# A minibinder against a MarR family regulator

The target is a MarR family transcriptional regulator from an Oscillospiraceae bacterium: MCYNKNEEISCTCNERKEKAMQSLNRLIGAISRCAALWRTERLAGTGVGPHDHPYLFYICHHPGVSQDALCRALYVNKSSVTRHIAHLEEEGFITRRPAENDRRVLQVFPTEKGMEALPLLRQVAAEWNAAITGGFSEQERELFSDLLERAMQNAKDKLEVKP

The starting minibinder has 89 residues: MTKEDVLDLLLYDHEALKEEIGGDKEDAFEIVKDMLNIVYEAEDKGIMDEKFIKKVKKLLKKLKKLIPKNGDPEKIQKILDEIEKLLNQ

Modelled complex:
Amino acid sequence: MCYNKNEEISCTCNERKEKAMQSLNRLIGAISRCAALWRTERLAGTGVGPHDHPYLFYICHHPGVSQDALCRALYVNKSSVTRHIAHLEEEGFITRRPAENDRRVLQVFPTEKGMEALPLLRQVAAEWNAAITGGFSEQERELFSDLLERAMQNAKDKLEVKP
Amino acid sequence: MTKEDVLDLLLYDHEALKEEIGGDKEDAFEIVKDMLNIVYEAEDKGIMDEKFIKKVKKLLKKLKKLIPKNGDPEKIQKILDEIEKLLNQ
């Protein structure tokens, strides 16, 4: 719970709209931070870290992907990619090797251990999704999912991401 | 929870904090509290080096005090830089 000390403002319609948008960003961020804590607990002892899952999912579906391509695909900076890839390799989920036609490019491949981790990751995600939509009707859950997907697409469009 | 988990959680929250310092003061304050809770749990479980815990906790407590009072932006940025340095050692 966040408390706002003595900020009493006579709000116009435009100011309410701005506050509502800031509230969305705060809510999305807080849900994301709670999800990371959830994954820390649920994945304890497995070797998979709280933010490793997007890397492992992507690598398993795109064997041979470069670290640069991971930056673009996952919207993360190079230092984050380097850190997560090093950790996943140390834990035995992936391997790295130089590309055949450009030895400066490191290609990333899943191991059998990496592939076998995906069902648990899906289960943990499903449990989280069920928890945060607890008490929603079926219609509310469908609408929530649809609205979030549309918001995600709007965010990608705003960044003008080019292939 | 491992040492690597703690650093990963703090690094992600720190990036989010850097984005919100110039934006939503209430969100920035909430992120600092979340980071402090991670540090407190790491301390309680003996997961991290005592020097690291002491340094990061002190810096986060300074931010917790400065952000709600619209503290000096240069001082806040200095603290953010120090935290980043500790997290990336």

The site comprises target helix residues Asn25, Arg26, Arg33, Ala36, Leu37, Thr40, Asp52, Arg83, His84 and His87, and a loop holding Gly49, Pro50 and His51. Binder helix 1 lies across the loop and its neighbours, while helix 2 faces Arg26 and Arg33. All structures and binding outcomes here are computed predictions, not measurements. Each variant is built on the best design so far and compared with it, and substitutions always refer to the binder.

## The Pro50 patch

The first variant, Asp5Glu, lengthens a helix 1 residue that packs against target Thr40 and Pro50. Predicted binding is much weaker, and no reliable complex emerges. Since the charge is kept, the extra methylene group probably fits poorly here.

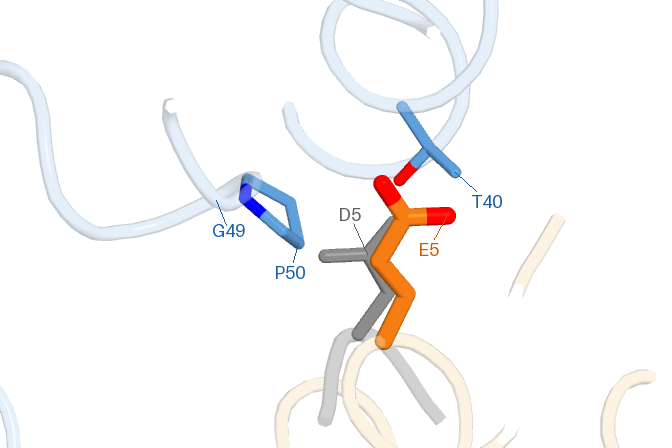
Asp5Glu beside target Thr40, Gly49 and Pro50, with the old side chain gray, the new one orange and target residues blue. Only one of the repeated predictions is pictured each time, with dashes for its possible hydrogen bonds; the text goes by what most predictions agree on, which may be fewer bonds.

Asp5Glu next appears with Leu11Tyr and Glu26Asp. Binder Leu11 rests on target Arg83, and binder Glu26 has no lasting contact. Predicted binding is sharply reduced, with the binder's position uncertain. Asp5Glu does this alone, so little can be learned about its companions.

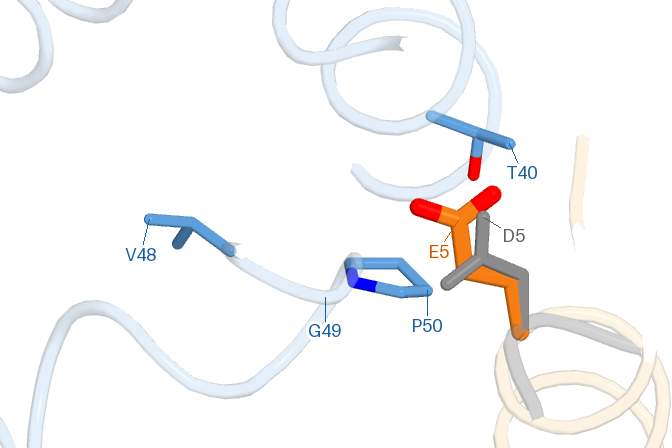
Asp5Glu overlaid on the earlier pose, near target Thr40, Val48, Gly49 and Pro50.

Leu9Ser changes the helix 1 residue that sits among target Ala36, Leu37 and Pro50. It is predicted to be very harmful, leaving no dependable binding mode. A small, polar serine likely leaves this nonpolar patch uncovered.

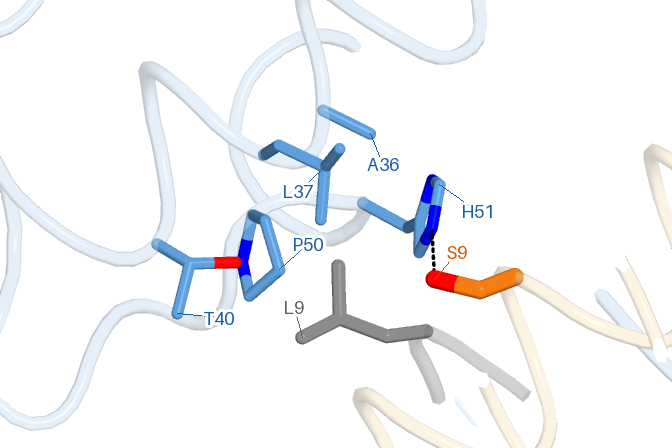
Leu9Ser with target Ala36, Leu37, Thr40, Pro50 and His51.

Leu9Met offers the same patch a flexible, unbranched hydrophobic chain. Predicted binding falls steeply, and the binder cannot be placed reliably. Hydrophobicity alone seems insufficient, which suggests that leucine's shape matters.

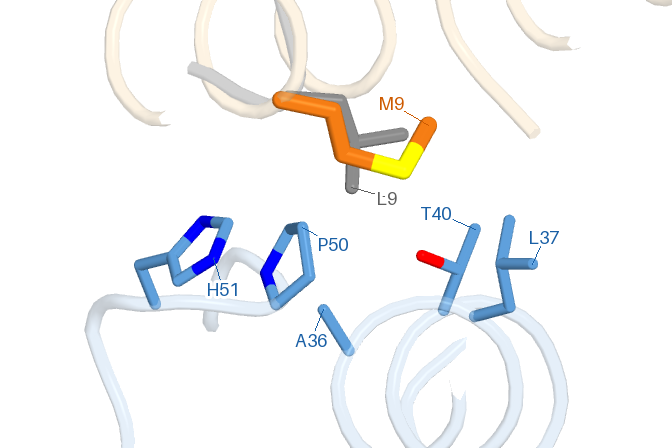
Leu9Met among target Ala36, Leu37, Thr40, Pro50 and His51.

## His51 and the surrounding surface

Asp8Lys, Asp27Leu and Phe29Tyr come together. Binder Asp8 packs on target His51, hydrogen bonds to its backbone and side chain and to His84, and forms a salt bridge with Arg83. In helix 2, Asp27 lies against target Arg26, while Phe29 has no steady contact. Predicted binding is far weaker, with no trustworthy structure. Lysine cannot accept those hydrogen bonds and would bring positive charge toward Arg83, a plausible cause, though the other substitutions may contribute.

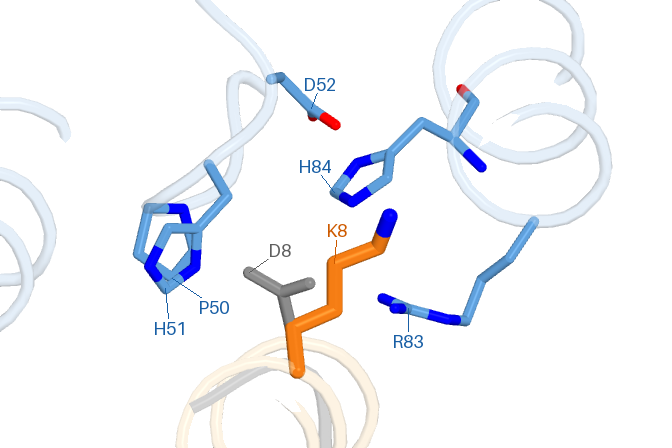
Asp8Lys superimposed on the earlier pose, with target Pro50, His51, Asp52, Arg83 and His84.

Another variant combines Asp8Met, Tyr12Leu and Glu30Gln. Next to the Asp8 network, binder Tyr12 packs against target His51 and His84 and hydrogen bonds to the latter. Binder Glu30 pairs with target Arg26. The set is predicted to be severely harmful and yields no convincing complex. Each substitution removes a polar or charged partner for the target, so the loss cannot be assigned to one.

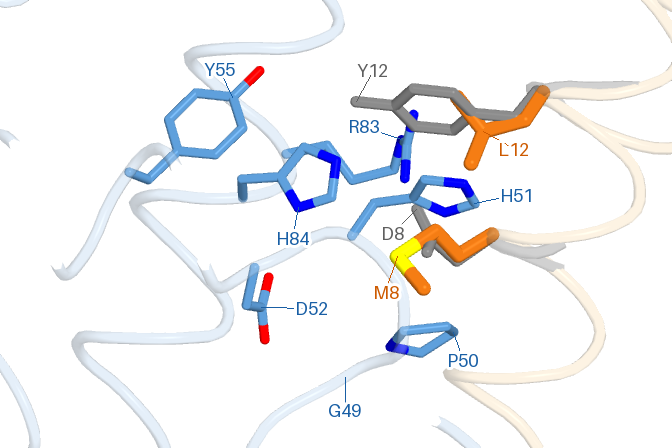
Tyr12Leu and Asp8Met overlaid on the earlier pose, near target Pro50, His51, Asp52, Arg83 and His84.

Asp5Asn, Leu11Trp and Glu26Met alter the binder's contact with target Thr40 and Pro50, its contact with Arg83, and a position without a steady partner, respectively. Predicted binding is greatly reduced, and the pose is unresolved. Asparagine is close to aspartate in size, so the missing charge may matter, but the bulky tryptophan could equally be responsible.

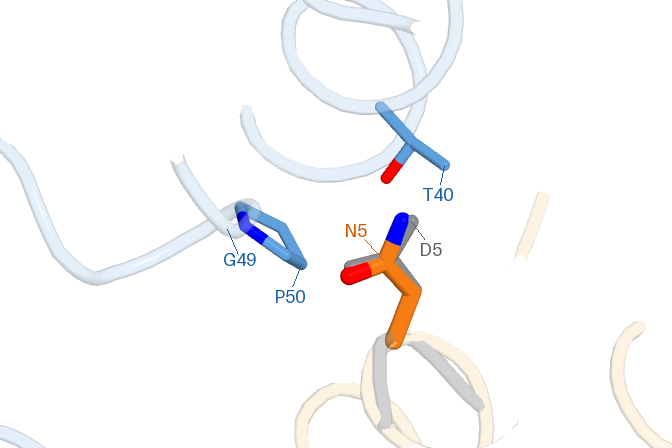
Asp5Asn laid onto the earlier pose, beside target Thr40, Gly49 and Pro50.

Leu9Ile swaps the leucine on target Ala36, Leu37 and Pro50 for its isomer. Predicted binding is much weaker, without a settled pose. Isoleucine branches closer to the backbone, and together with serine and methionine it points to a patch that needs leucine's particular shape.

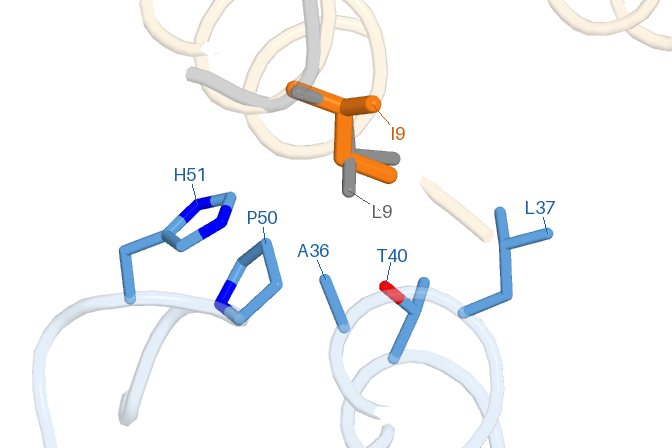
Leu9Ile with target Ala36, Leu37, Thr40, Pro50 and His51.

Asp5Val puts a small hydrophobic residue where aspartate meets target Thr40 and Pro50. This is predicted to be very harmful, and no reliable arrangement appears. Aspartate may offer a useful combination of short reach and charge, although its packing contacts do not explain such strictness.

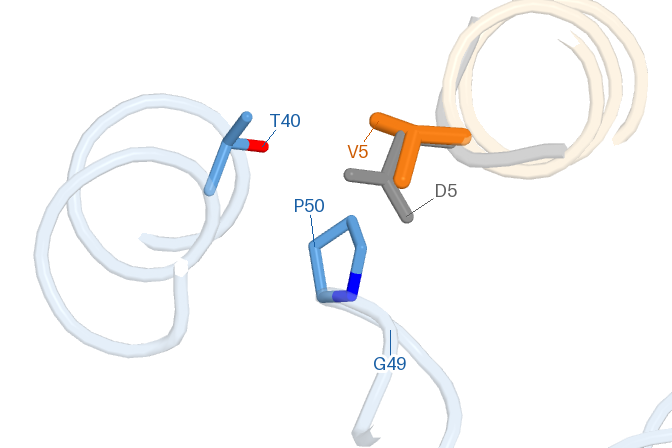
Asp5Val next to target Thr40, Gly49 and Pro50.

## The His87 edge and the rest of the binding face

Glu4Phe replaces a residue near the start of helix 1 that leans on target His87. Predicted binding is improved, and the variant becomes the best design so far. Phe4 keeps the His87 contact and also reaches target Gly49. Its flat ring probably covers the histidine and the exposed backbone at glycine better than a flexible, charged chain can.

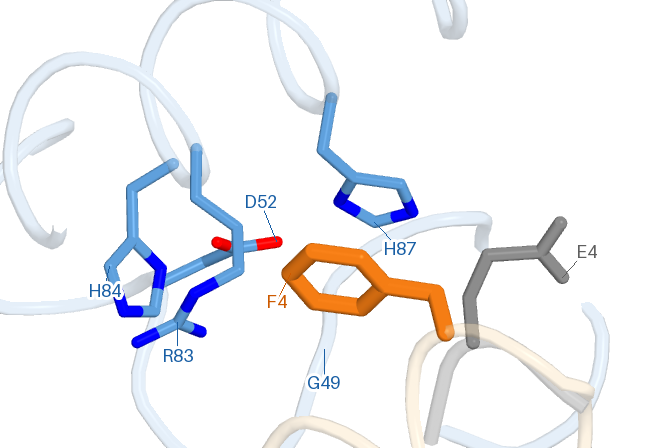
Glu4Phe with target Gly49, Asp52, Arg83, His84 and His87.

With Phe4 in place, Asp5Ala, Asp8Ala and Ile31Phe are introduced. In this design, binder Asp5 touches target Thr40 and Pro50, Asp8 adds packing on Pro50 to its polar network, and Ile31 in helix 2 rests on target Arg33. Predicted binding drops heavily, leaving the complex undefined. Trimming both aspartates likely removes much of helix 1's grip, though the larger residue at 31 may also interfere.

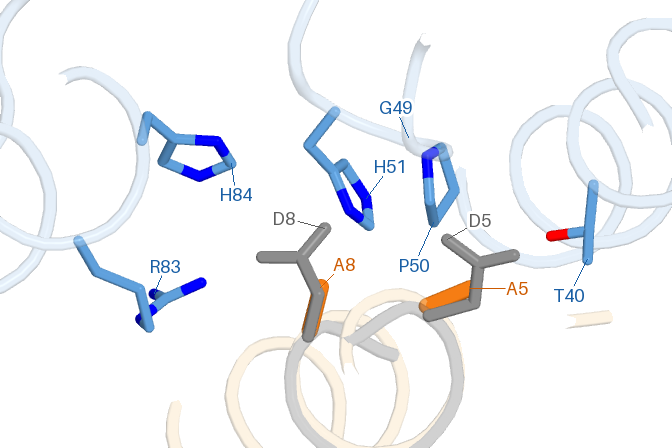
Asp8Ala and Asp5Ala overlaid on the earlier pose, with target Thr40, Pro50, His51, Arg83 and His84.

Phe4Leu, Ile31Val and Asp34Val affect both helices. Binder Phe4 covers target Gly49 and His87, Ile31 packs on Arg33, and Asp34 forms a salt bridge with that arginine. Predicted binding is far weaker, and no credible pose is found. Losing the ring, shortening residue 31 and removing the charge could each play a part.

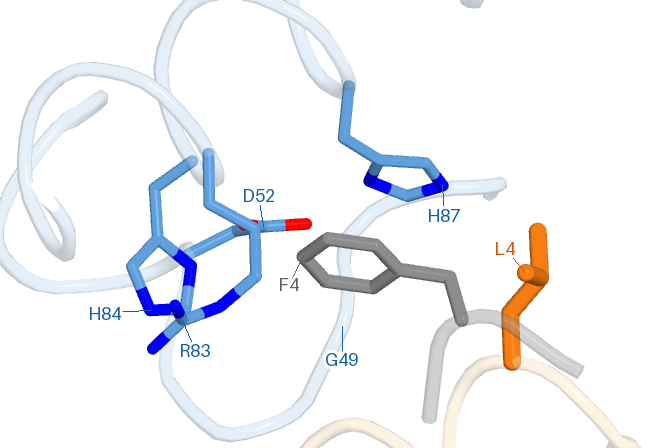
Phe4Leu near target Gly49, Asp52, Arg83, His84 and His87.

Tyr12Ile replaces the ring that packs on target His51 and hydrogen bonds to His84. The substitution is predicted to be highly harmful, with no dependable placement of the binder. Isoleucine is neither flat nor able to hydrogen bond through its side chain, so it probably suits these histidines poorly.

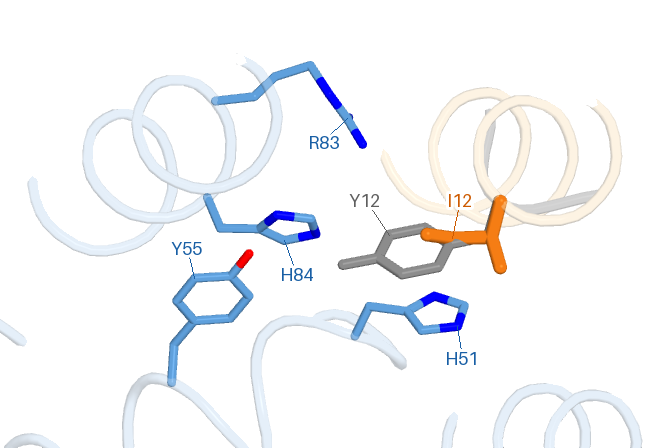
Tyr12Ile with target His51, Tyr55, Arg83 and His84.

Asp5Lys, Leu9Ser and Glu20Phe change the binder's Asp5 and Leu9, which meet the patch around target Pro50, and its Glu20, which hydrogen bonds to target Asn25. Predicted binding is greatly reduced, and the pose is uncertain. Leu9Ser alone has this effect on the starting design and may account for it here.

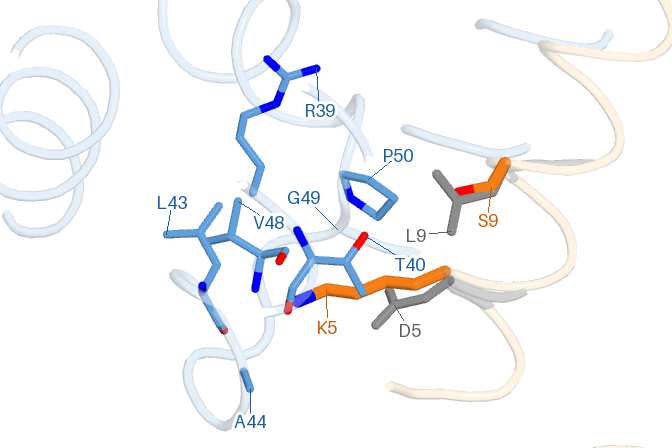
Leu9Ser and Asp5Lys superimposed on the earlier pose, near target Arg39, Thr40, Leu43, Gly49 and Pro50.

## Arg33 and the histidine cluster

Asp34Glu lengthens the helix 2 residue paired with target Arg33. Predicted binding is essentially unchanged, and the substitution is not kept. Glu34 retains the salt bridge and packs on the arginine, while binder Ile38 gains contact with target Leu37. The flexible arginine can presumably accommodate either acid, and the added packing brings no evident benefit.

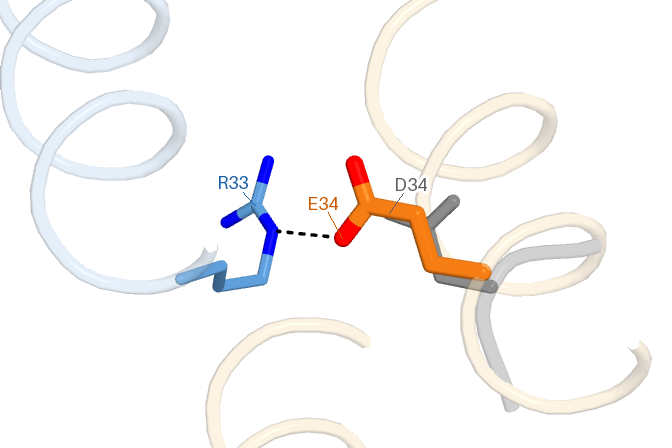
Asp34Glu beside target Arg33.

Tyr12His, Gly23Ala and Asp34Glu are then combined. Binder Tyr12 touches target His51 and His84, Gly23 in helix 1 has no steady contact, and Asp34 pairs with target Arg33. Predicted binding is stronger, and all three substitutions join Phe4 in the best design so far.

His12 packs on target His51 and hydrogen bonds to it instead of His84. Ala23 still has no steady partner, and Glu34 keeps the salt bridge. Elsewhere, binder Leu9 reaches target Thr40 and binder Asp27 pairs with Arg33, while binder Asp13 loses its contact with that arginine. A compact polar ring may suit His51, and alanine may stabilize the helix. Asp34Glu makes no appreciable predicted difference alone, but no variant separates the other two.

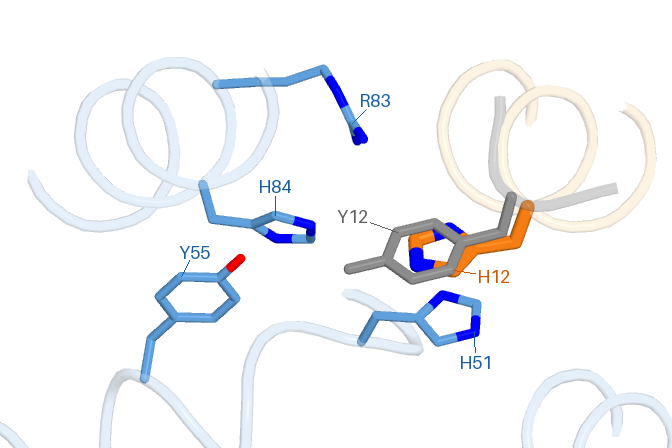
Tyr12His with target His51, Tyr55, Arg83 and His84.

Asp8Tyr, Ala16Asp and Glu26Asp follow. Binder Asp8 engages target Pro50, His51, Arg83 and His84, Ala16 only grazes Arg33, and Glu26 has no lasting contact. The combination is predicted to be very harmful and gives no reliable complex. A bulky, neutral tyrosine probably cannot reproduce the aspartate's network, although its effect is not isolated.

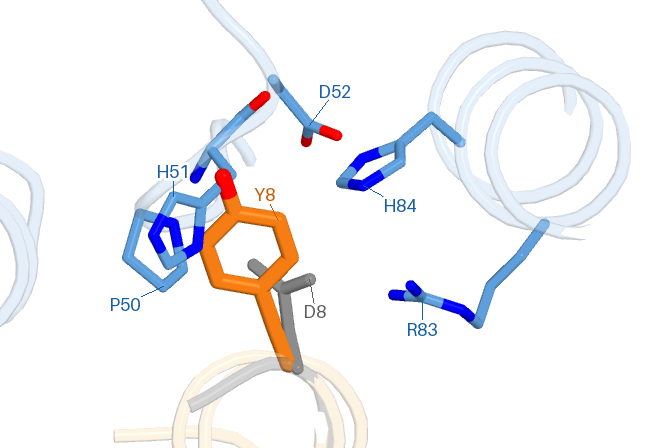
Asp8Tyr overlaid on the earlier pose, with target Pro50, His51, Asp52, Arg83 and His84.

Glu34Arg reverses the charge of the binder residue paired with target Arg33. Predicted binding is much weaker. Arg34 packs on target Arg33 and Leu37, but its positive charge sits close to that of Arg33, and binder Leu9 loses contact with Thr40. Trading a salt bridge for repulsion likely outweighs the added packing.

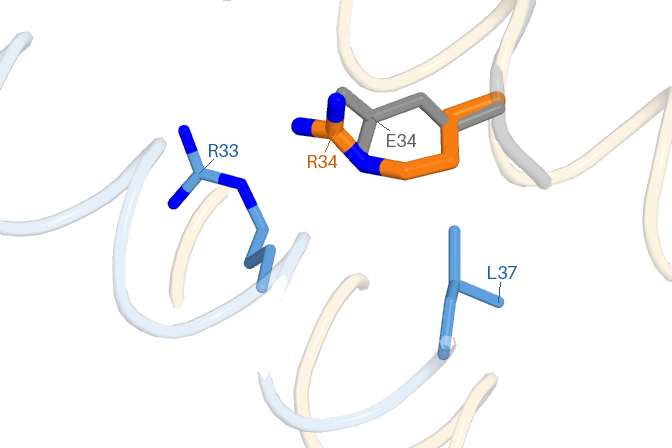
Glu34Arg beside target Arg33 and Leu37.

## What the target wants

The best design overall carries Glu4Phe, Tyr12His, Gly23Ala and Asp34Glu. Its predicted binding is much stronger than that of the starting design, and its interface is modelled with confidence.

Its sequence is: MTKFDVLDLLLHDHEALKEEIGADKEDAFEIVKEMLNIVYEAEDKGIMDEKFIKKVKKLLKKLKKLIPKNGDPEKIQKILDEIEKLLNQ

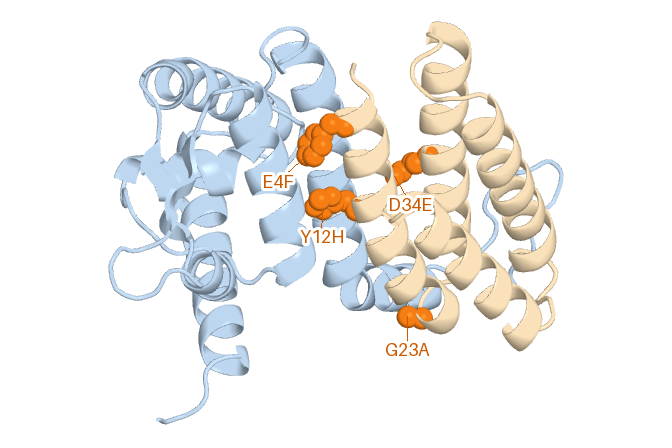
The whole final complex, with the target pale blue, the binder pale orange and side chains that differ from the start as orange spheres.

The predictions favor a closely fitted helix 1, with phenylalanine at binder position 4 against target Gly49 and His87, aspartate at 5 against Thr40 and Pro50, and leucine at 9 on the Ala36, Leu37 and Pro50 patch. Aspartate at 8 appears central, linking target His51, His84 and Arg83, though it is only ever replaced alongside other residues. Position 12 seems to need a ring that can hydrogen bond, with histidine present in the best design.

On helix 2, the predictions favor an acid at binder position 34, either aspartate or glutamate, facing target Arg33. Binder Asp27 and Ile31 also meet that arginine, and Asp24 pairs with target Arg26, but their individual contributions are untested. The changes to avoid, on these predictions, are even conservative substitutions at 5 and 9, loss of the acid at 8, an aliphatic side chain at 12 and a positive charge at 34.